# Designing a nanobody against a P-II nitrogen regulator

A phenylalanine on a short helix gives this site its character: an aromatic ring beside two prolines, with charged side chains all around. It belongs to a P-II family nitrogen regulator from a Planctomycetota bacterium, and the binder is a nanobody (VHH). Every structure and binding outcome here is a computational prediction, and none comes from an assay.

Target sequence: MKLVVGIVRPERLEAVKEELARAKVFRLTVSDAQGFAPTDGPGAASAAAAYARAAGGAEPVRKVKLEVAVNEPFVEPTVQAILRGANGGEGASNSSGGDGVVFVLPLDEAVRIRTGERGPEAI

Starting nanobody: QVQLVESGGGLVQAGGSLRLSCAASGSKEPFDAMGWYRQAPGKQRDFLAVILDDGSAYYADSVKGRFTISRDNAKNTAYLQMNSLKVEDTAVYYCAAQNQGDSVKEYWGQGTQVTVSS

Here is the predicted structure of the unmutated complex.
Amino acid sequence: MKLVVGIVRPERLEAVKEELARAKVFRLTVSDAQGFAPTDGPGAASAAAAYARAAGGAEPVRKVKLEVAVNEPFVEPTVQAILRGANGGEGASNSSGGDGVVFVLPLDEAVRIRTGERGPEAI
Amino acid sequence: QVQLVESGGGLVQAGGSLRLSCAASGSKEPFDAMGWYRQAPGKQRDFLAVILDDGSAYYADSVKGRFTISRDNAKNTAYLQMNSLKVEDTAVYYCAAQNQGDSVKEYWGQGTQVTVSS
């Protein structure tokens, strides 16, 4: 079992959900988040300079956090669905990298609240 | 009830090819996902490839371009075509399968040995 965490732009959320549904991944939790990063642009002179501008009065970047608990056969389909939804959506060049990150965390145990089922059957 | 049986492993020279098969028995319908993994002695099990029931395939970077996963839903069987084999591909290869839904079960085969000699 893994917990897949995606941090993506809010405008990409619906595209990510669509890609997840194509991969038969239907259970996710979505939360609002704020990003504080020095720079995500190509050719930035330094991370310190970009971070200083953001800290000097720029608003935090709005993000969306996705949390998806999956068993091993669905780990890679989930990761790729998030990547495709965040990067390759309509109205953006497919050569531009999407803003965001995906974490894949080990998940030692899951317990379904309704039934008390544990492990792979809980998710 | 449900059993996954791998076949097609064996000894092959580096640069050679093998085709692995994973036959599922005891299931009335195709699995939503079928995948291939490997484990070398003393190492963690590595993801290689997975294929969904619609034919969408996903690969680990380490095998992309050399390995191809496919499936036959009528036979409930997944295949792994392995080309340009290297000595570091030597491992036990495992098949896994899963459905999504209220009766989620993850199934694993017993494994098949692949040995690549130099």
């Amino acid at each position: 079992m893994k917990l897949v965490v995606g941090i993506v732009r809010p405008e990409r959320l619906e595209a990510v959900k669509e890609e997840l549904a194509r991969a038969k991944v239907f259970r996710l939790t979505v939360s609002d988040a704020q990003g504080f990063a020095p720079t995500d642009g190509p050719g930035a002179a330094s991370a310190a300079a970009a971070y200083a501008r953001a800290a000097g009065g720029a608003e935090p970047v709005r993000k969306v956090k996705l949390e998806v608990a999956v068993n091993e056969p669905f780990v890679e389909p989930t990761v790729q669905a998030i990547l495709r939804g965040a990067n390759g959506g309509e109205g953006a060049s497919n050569s531009s990298g999407g803003d965001g990150v995906v974490f894949v965390l080990p998940l030692d145990e899951a317990v379904r609240i309704r039934t008390g089922e544990r492990g792979p059957e809980a998710i | 009830q449900v059993q996954l049986v791998e076949s097609g492993g064996g000894l092959v020279q580096a640069g050679g090819s093998l085709r692995l098969s994973c036959a599922a028995s005891g299931s009335k319908e195709p699995f939503d996902a079928m995948g291939w993994y490997r484990q070398a002695p003393g190492k963690q099990r590595d993801f290689l490839a997975v294929i969904l029931d619609d034919g969408s395939a996903y690969y680990a970077d380490s095998v992309k371009g050399r390995f191809t996963i496919s499936r036959d839903n009528a036979k409930n069987t997944a295949y792994l075509q392995m080309n340009s084999l290297k000595v570091e591909d030597t491992a036990v290869y495992y098949c896994a399968a899963q459905n999504q839904g209220d009766s989620v079960k993850e199934y694993w085969g017993q494994g098949t040995q692949v040995t690549v000699s130099s």

Numbering runs sequentially along each chain, without an antibody scheme. Residues are the binder's unless labelled as the target's, and each mutant is built on, and compared with, the best design so far.

## The helix face and the neighbouring lysine

The first edit is p.Tyr58Gly in CDR2. The tyrosine lies across target Glu76, Pro77 and Gln80 and hydrogen-bonds to target Arg84. In this model, the edit appears to leave the binder far worse at binding the target. No reliable placement emerges, probably because glycine has no side chain to cover the helix and also loosens the backbone.

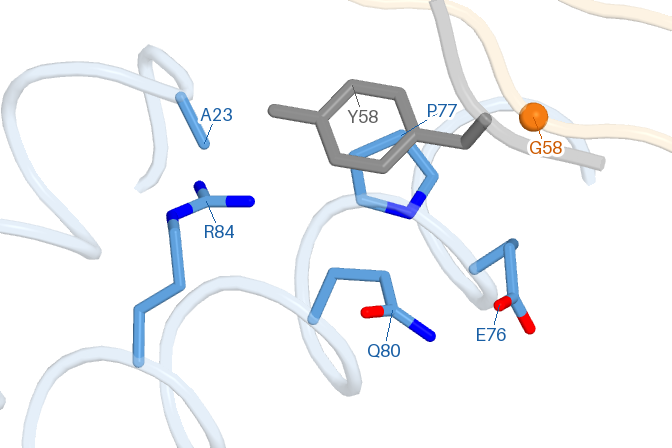
The p.Tyr58Gly edit near target Glu76, Pro77, Gln80 and Arg84, with the old side chain in gray, the new one in orange and target residues in blue. Dashes in these pictures mark polar contacts in a single prediction; the description keeps to bonds found in a majority of the models.

Next come p.Asp32Phe in CDR1, p.Asp53Leu in CDR2 and p.Gln100Leu in CDR3. Both aspartates form salt bridges with target Lys24, while the glutamine bonds to that lysine's backbone and touches target Phe74. The modelled interface is plausibly much less stable, and the binding mode becomes uncertain. Replacing the lysine's polar partners with hydrocarbon is a likely cost, though the edits cannot be separated.

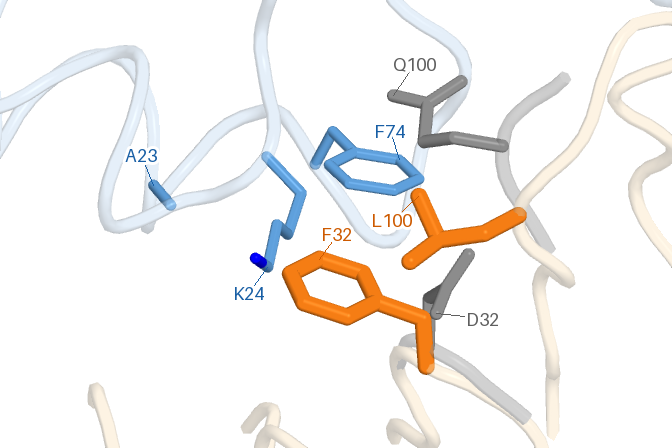
The p.Asp32Phe and p.Gln100Leu edits beside target Ala23, Lys24 and Phe74.

## CDR3 and the edges of the site

In CDR3, p.Val104Ser replaces a valine that only grazes target Asn71, Pro120 and Glu121. This form is predicted to perform better against the target, and it becomes the best design so far. Serine keeps those light contacts and also brushes target Ile123. The contacts explain little, but a small polar residue may suit this loosely packed spot.

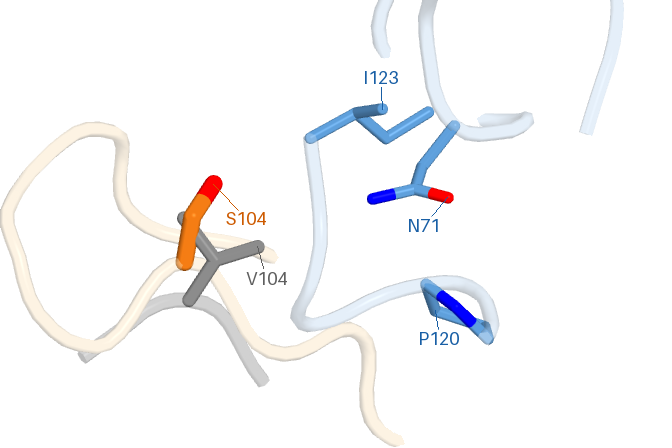
The p.Val104Ser edit with target Asn71, Pro120 and Ile123.

Nearby, p.Asp102Arg reverses the charge of a residue in faint contact with target Arg112. The binder is expected to bind about as before, so the edit is not kept. The arginine finds no lasting partner, suggesting that the position contributes little in this arrangement.

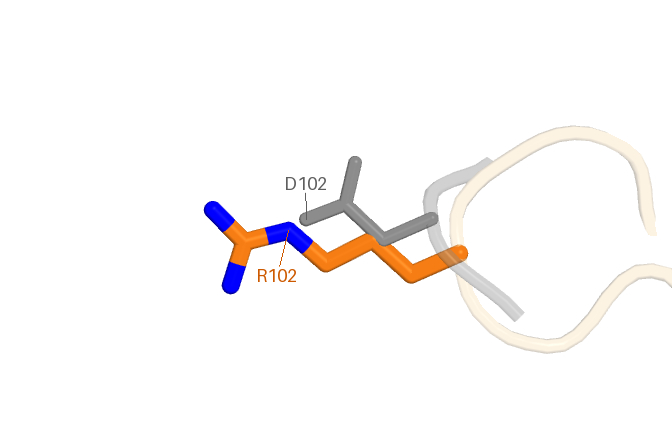
The p.Asp102Arg edit, with no target residue close enough to draw.

The following mutant pairs p.Ser56Arg in CDR2 with p.Gln98Asn in CDR3. Ser56 has no stable contact, while Gln98 rests against target Asn71, Pro73 and Phe74. The computed association is favored over the best design so far, and both edits carry forward. Arg56 reaches target Arg22, lying against it and bonding to its backbone, and Asn98 keeps the glutamine's partners. Asp32 also meets target Phe74, and Ser104 bonds to the backbone of target Pro120. Arginine's reach may help, but neither edit is tested alone.

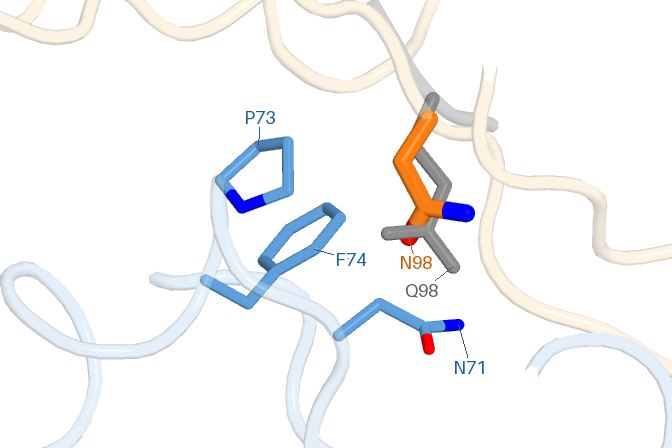
The p.Gln98Asn edit against target Asn71, Pro73 and Phe74.

Then p.Gln100Asn, p.Asp102Arg and p.Glu106Gln change CDR3 together. Gln100 touches target Lys24 and Phe74, and Asp102 now forms salt bridges with target Arg27 and Arg112. Glu106 contacts target Asn71 and Pro120 and bonds to the backbone of target Glu72. With these edits, the target is predicted to be engaged far worse. Asn100 keeps its backbone bond to the target lysine, but Arg102 loses the salt bridges and Gln106 makes only glancing contacts. The loop seems to loosen as a whole.

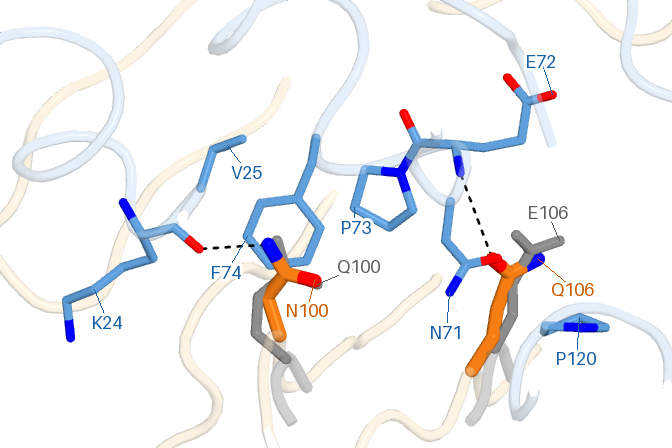
The p.Gln100Asn and p.Glu106Gln edits among target Lys24, Asn71, Glu72, Phe74 and Pro120.

Another mutant combines p.Ala33Ile, p.Val50Trp and p.Glu106Lys. Ala33 in CDR1 touches target Phe74, Val50 in CDR2 touches target Pro73 and Pro77, and Glu106 bonds to the backbone of target Glu72. In the model, this binder appears much worse at binding, with no dependable docking position. The larger side chains may crowd the helix, and lysine cannot accept a hydrogen bond as glutamate does.

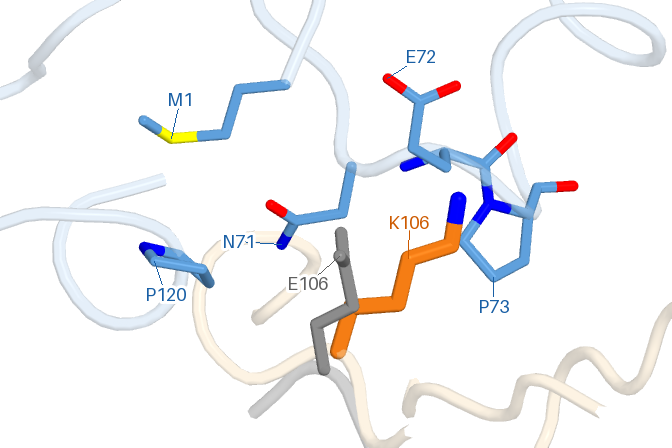
The p.Glu106Lys edit laid onto the earlier design's pose, near target Asn71, Glu72, Pro73 and Pro120.

The edits p.Arg56Val, p.Asn98Gln and p.Asp102Asn alter the residues facing target Arg22, target Asn71, Pro73 and Phe74, and target Arg27 and Arg112, respectively. The predicted interface is plausibly less stable. Gln98 keeps the same neighbours, whereas Val56 and Asn102 both lose hold of the target. Shorter reach at 56 and lost charge at 102 are reasonable suspects.

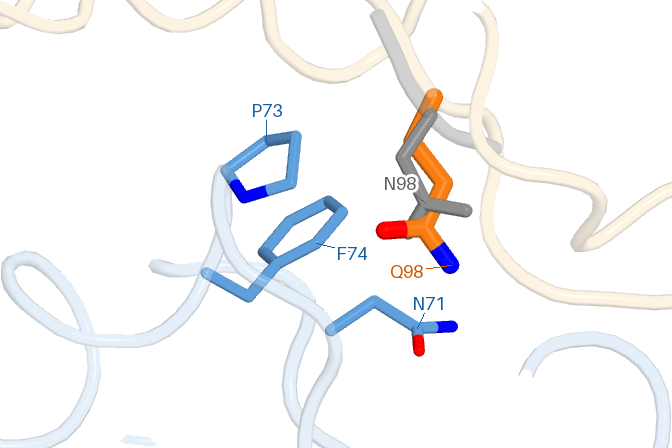
The p.Asn98Gln edit beside target Asn71, Pro73 and Phe74.

In CDR1, p.Glu29Arg swaps a residue with no persistent target contact. This form is computed to perform on a par with the best design so far and is set aside. Arginine makes no lasting contact either, which probably explains the indifference to charge.

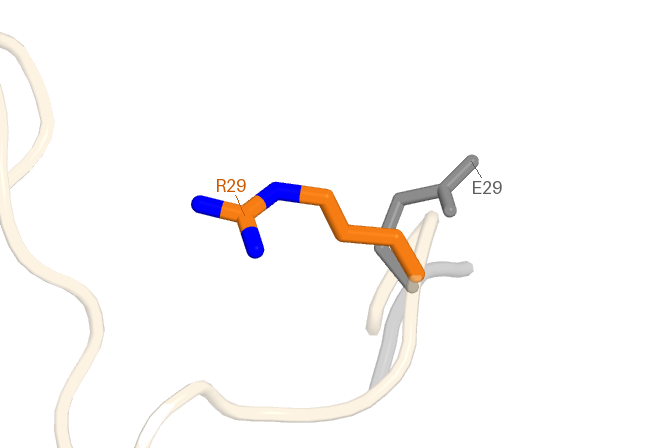
The p.Glu29Arg edit, with no target residue in drawing range.

The next mutant carries p.Glu29Arg, p.Asp102Arg and p.Lys105Phe. Glu29 is free of the target, Asp102 pairs with target Arg27 and Arg112, and Lys105 in CDR3 lies against target Glu121. The binder is now predicted to bind more readily, and all three edits join the best design so far.

The binder shifts on the target. Phe105 settles against target Pro73, a natural partner for an aromatic ring. Arg102 forms a salt bridge with target Glu117, bonds to the backbone of target Glu121 and leans on target Ile123, despite the nearby positive charges of target Arg27, Arg112 and Arg114. Ser103 meets target Val70, and framework Phe47 meets target Glu72 and Pro73, while Tyr37 lets go of target Glu72. Arg29 stays out of contact. Since p.Asp102Arg alone was neutral earlier, its value probably depends on the surrounding residues.

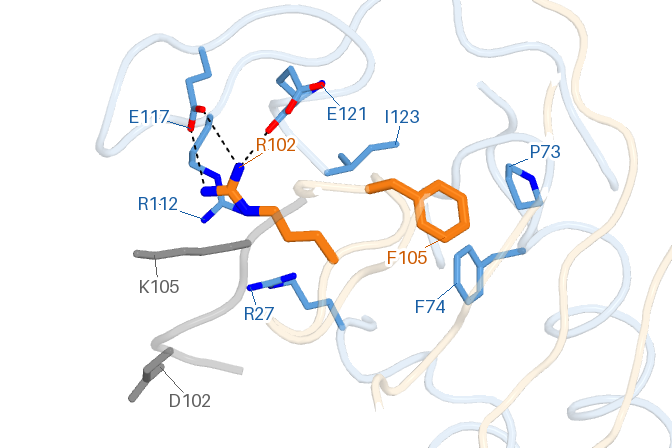
The p.Asp102Arg and p.Lys105Phe edits, with the old binder laid onto the new pose, near target Arg27, Pro73, Arg112, Glu117 and Ile123.

## Around the central phenylalanine

Within CDR3, p.Gln100Gly accompanies p.Ser103Thr. Gln100 now merely skims target Arg27. Ser103 nestles against target Val70 and Phe74 and hydrogen-bonds with target Asn71 and Ile123. The modelled association is on par with the best design so far, which stays unchanged. Gly100 makes no regular contact, and Thr103 reproduces serine's interactions, presumably because it retains a short side chain with a hydroxyl.

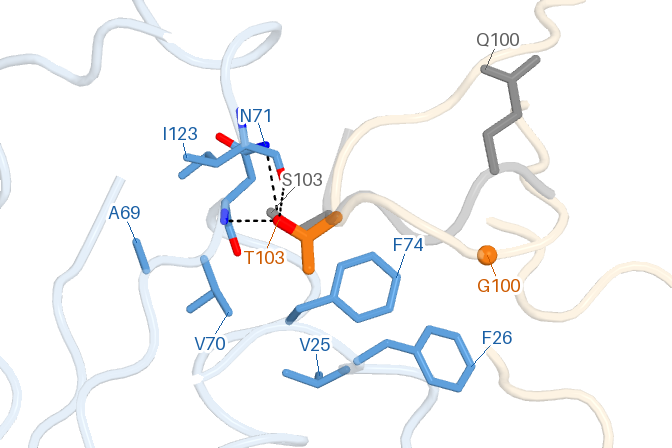
The p.Ser103Thr and p.Gln100Gly edits near target Phe26, Val70, Asn71, Phe74 and Ile123.

Next are p.Leu52Tyr, p.Tyr58Arg and p.Arg102Leu. Leu52 in CDR2 touches target Ala23, Tyr58 covers target Glu76 and Pro77, and Arg102 pairs with target Glu117. With these in place, predicted engagement is far worse. The binder moves: Tyr52 bonds to the backbone of target Pro73, Arg58 scarcely reaches the helix, and Leu102 turns to target Lys24 and Phe74. Asp53 loses its salt bridge and Arg56 its backbone bond, so the new contacts apparently cannot replace the old.

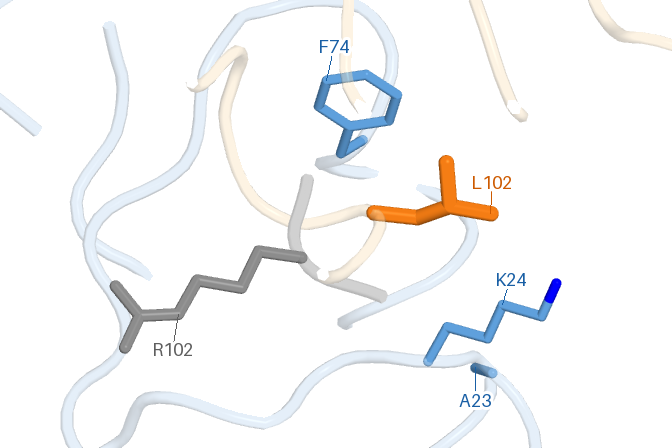
The p.Arg102Leu edit, with the old binder laid onto the new pose, near target Ala23, Lys24 and Phe74.

Another set is p.Asp54Asn, p.Tyr58Val and p.Asn98Asp. Asp54 in CDR2 brushes target Arg22, Tyr58 lies over target Glu76 and Pro77, and Asn98 lightly touches target Phe74. In this model, the edits appear to leave the binder far worse at binding, and its position cannot be assigned with confidence. Losing the tyrosine ring may contribute, as may placing a charge beside the target's phenylalanine.

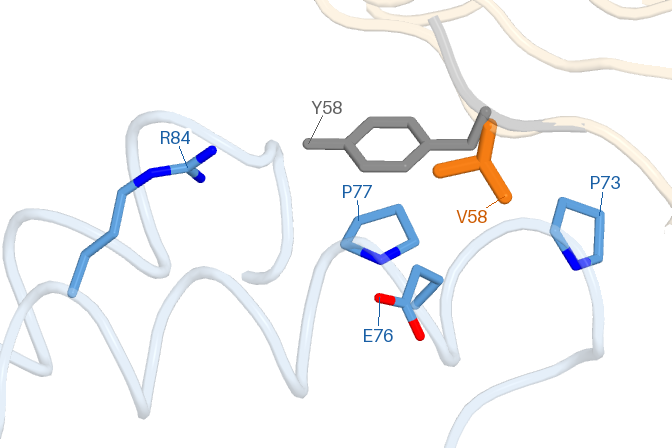
The p.Tyr58Val edit laid onto the earlier design's pose, by target Pro73, Glu76, Pro77 and Arg84.

With p.Asp32Tyr and p.Ser103Leu, the residues replaced are a salt-bridge partner of target Lys24 and the serine bonded to target Asn71 and Ile123. The computed interface is plausibly much less stable. Tyr32 hardly contacts the lysine. Leu103 fits against target Val25, Val70 and Phe74 but keeps only its own backbone's bond to target Asn71. Hydrophobic contact seems a poor trade for the lost polar interactions.

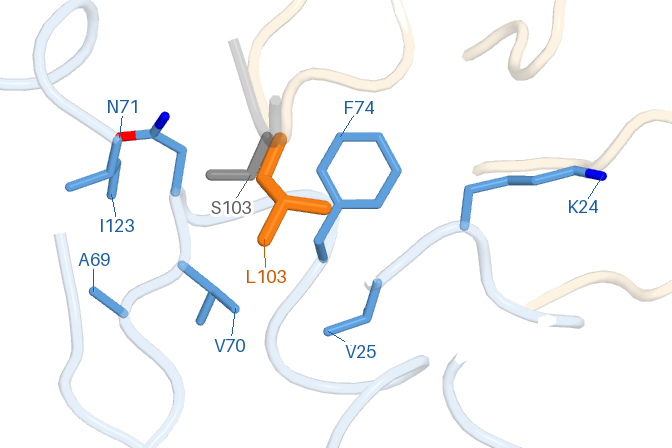
The p.Ser103Leu edit among target Val25, Val70, Asn71, Phe74 and Ile123.

The edits p.Arg56Thr, p.Asn98Tyr and p.Ser103Asp follow. Arg56 holds target Arg22, Asn98 grazes target Phe74, and Ser103 links target Asn71 and Ile123. This form is predicted to perform far worse than the best design so far. The binder repositions, with Tyr98 against target Pro73 and Phe74, while Thr56 and Asp103 disengage and Asp32 loses its salt bridge. Aspartate may be unwelcome at 103 because it is charged and cannot donate serine's side-chain hydrogen bond.

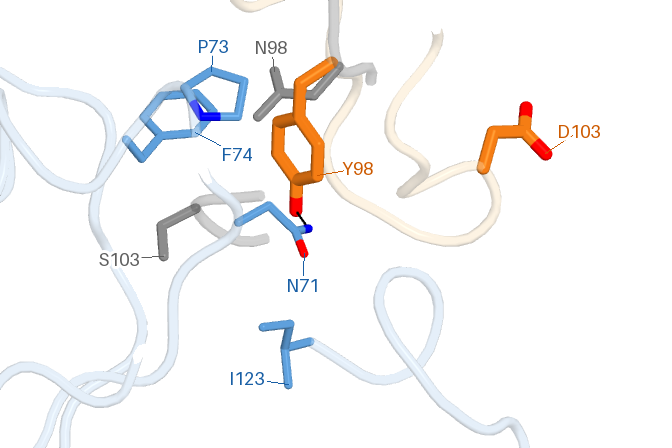
The p.Ser103Asp and p.Asn98Tyr edits, with the old binder laid onto the new pose, near target Asn71, Pro73, Phe74 and Ile123.

## The target's C-terminal end and the helix face

One mutant brings together p.Asp32Tyr, p.Arg56Thr and p.Ser104Thr. Asp32 pairs with target Lys24, Arg56 bonds to target Arg22, and Ser104 sits loosely by target Asn71, Pro120, Glu121 and Ile123. The binder is expected to bind less readily. Tyr32 contacts target Lys24 and Phe26 without a salt bridge, Thr56 is out of touch, and Thr104 remains peripheral. Arg102 also loses target Glu117, so missing charge pairs may account for the decline.

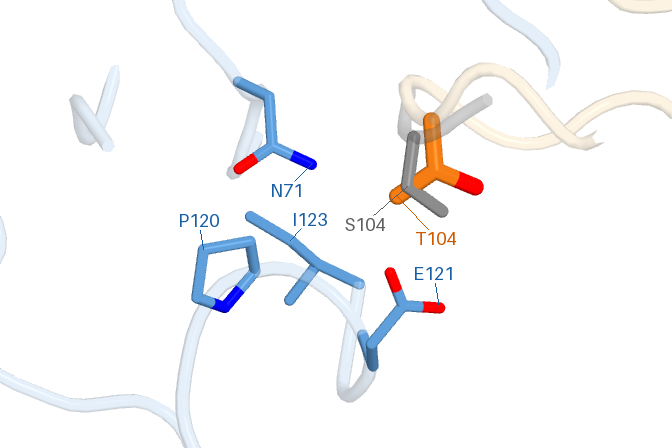
The p.Ser104Thr edit near target Asn71, Pro120, Glu121 and Ile123.

On its own, p.Arg102Gly removes the side chain that reaches target Glu117, Glu121 and Ile123. The predicted association is strongly disfavored relative to the best design so far. Gly102 instead makes a backbone bond with target Lys24, and Ser103 loses contact with target Phe74 and a bond to target Asn71. Although Ser104 gains hydrogen bonds, arginine appears important here, probably both as an anchor and in positioning the loop.

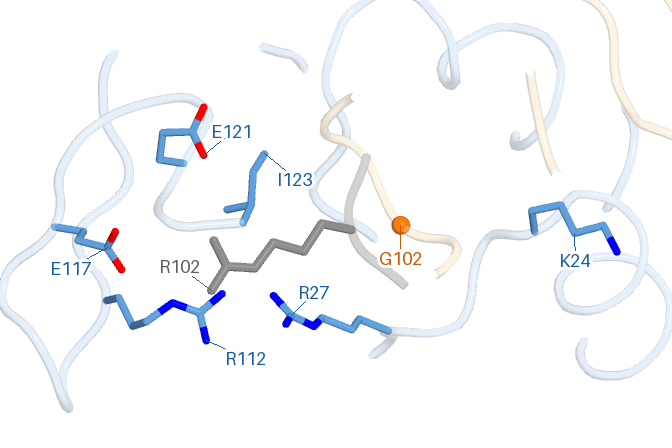
The p.Arg102Gly edit with target Lys24, Arg27, Arg112, Glu117, Glu121 and Ile123.

Back in CDR2, p.Tyr58Ser shrinks the residue covering target Glu76 and Pro77. With serine in place, the modelled engagement is worse than for the best design so far. Ser58 touches the same residues, so the contacts alone don't explain the drop, though it presumably covers less of the helix.

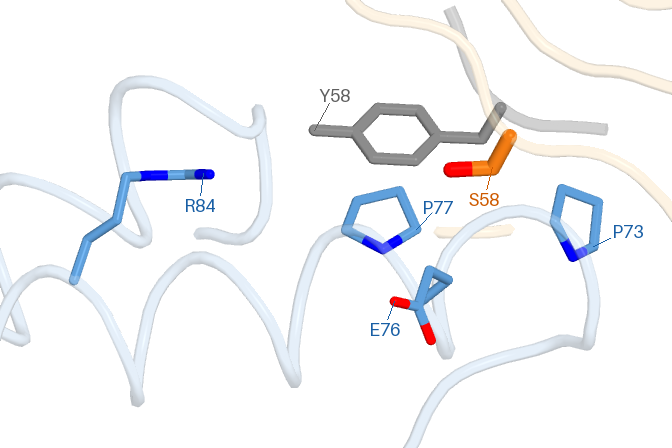
The p.Tyr58Ser edit beside target Pro73, Glu76, Pro77 and Arg84.

## What this target wants from a binder

The best design overall carries p.Glu29Arg, p.Ser56Arg, p.Gln98Asn, p.Asp102Arg, p.Val104Ser and p.Lys105Phe. Its predicted binding is far better than that of the starting nanobody, and its interface is modelled with confidence.

Final sequence: QVQLVESGGGLVQAGGSLRLSCAASGSKRPFDAMGWYRQAPGKQRDFLAVILDDGRAYYADSVKGRFTISRDNAKNTAYLQMNSLKVEDTAVYYCAANNQGRSSFEYWGQGTQVTVSS

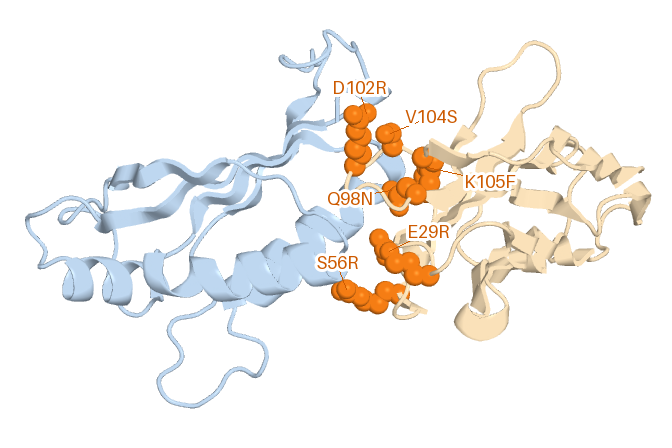
The whole final complex, with the target pale blue, the binder pale orange and side chains that differ from the start as orange spheres.

The predictions favor covering the target's Pro73, Phe74 and Pro77 with small hydrophobic residues at 33 and 50 and aromatic rings at 47, 58 and 105. Tyr58 has the most direct support, since even its lone replacements fare worse. At the edge, they favor Asp32 and Asp53 facing target Lys24, Leu52 against target Ala23, and a long arginine at 56 reaching target Arg22, although these were only changed in combination.

In CDR3, the predictions favor serine or threonine at 103 to bond with target Asn71 and Ile123, serine over valine at 104, and, alongside Phe105, arginine at 102 to reach target Glu117. Position 29 appears tolerant, as does position 100 in the final arrangement. The changes to avoid, by these predictions, are removing the ring at 58 or the arginine at 102, trading the lysine's acidic partners for hydrophobic residues, and probably adding bulk at 33 and 50 or bulk or charge at 103.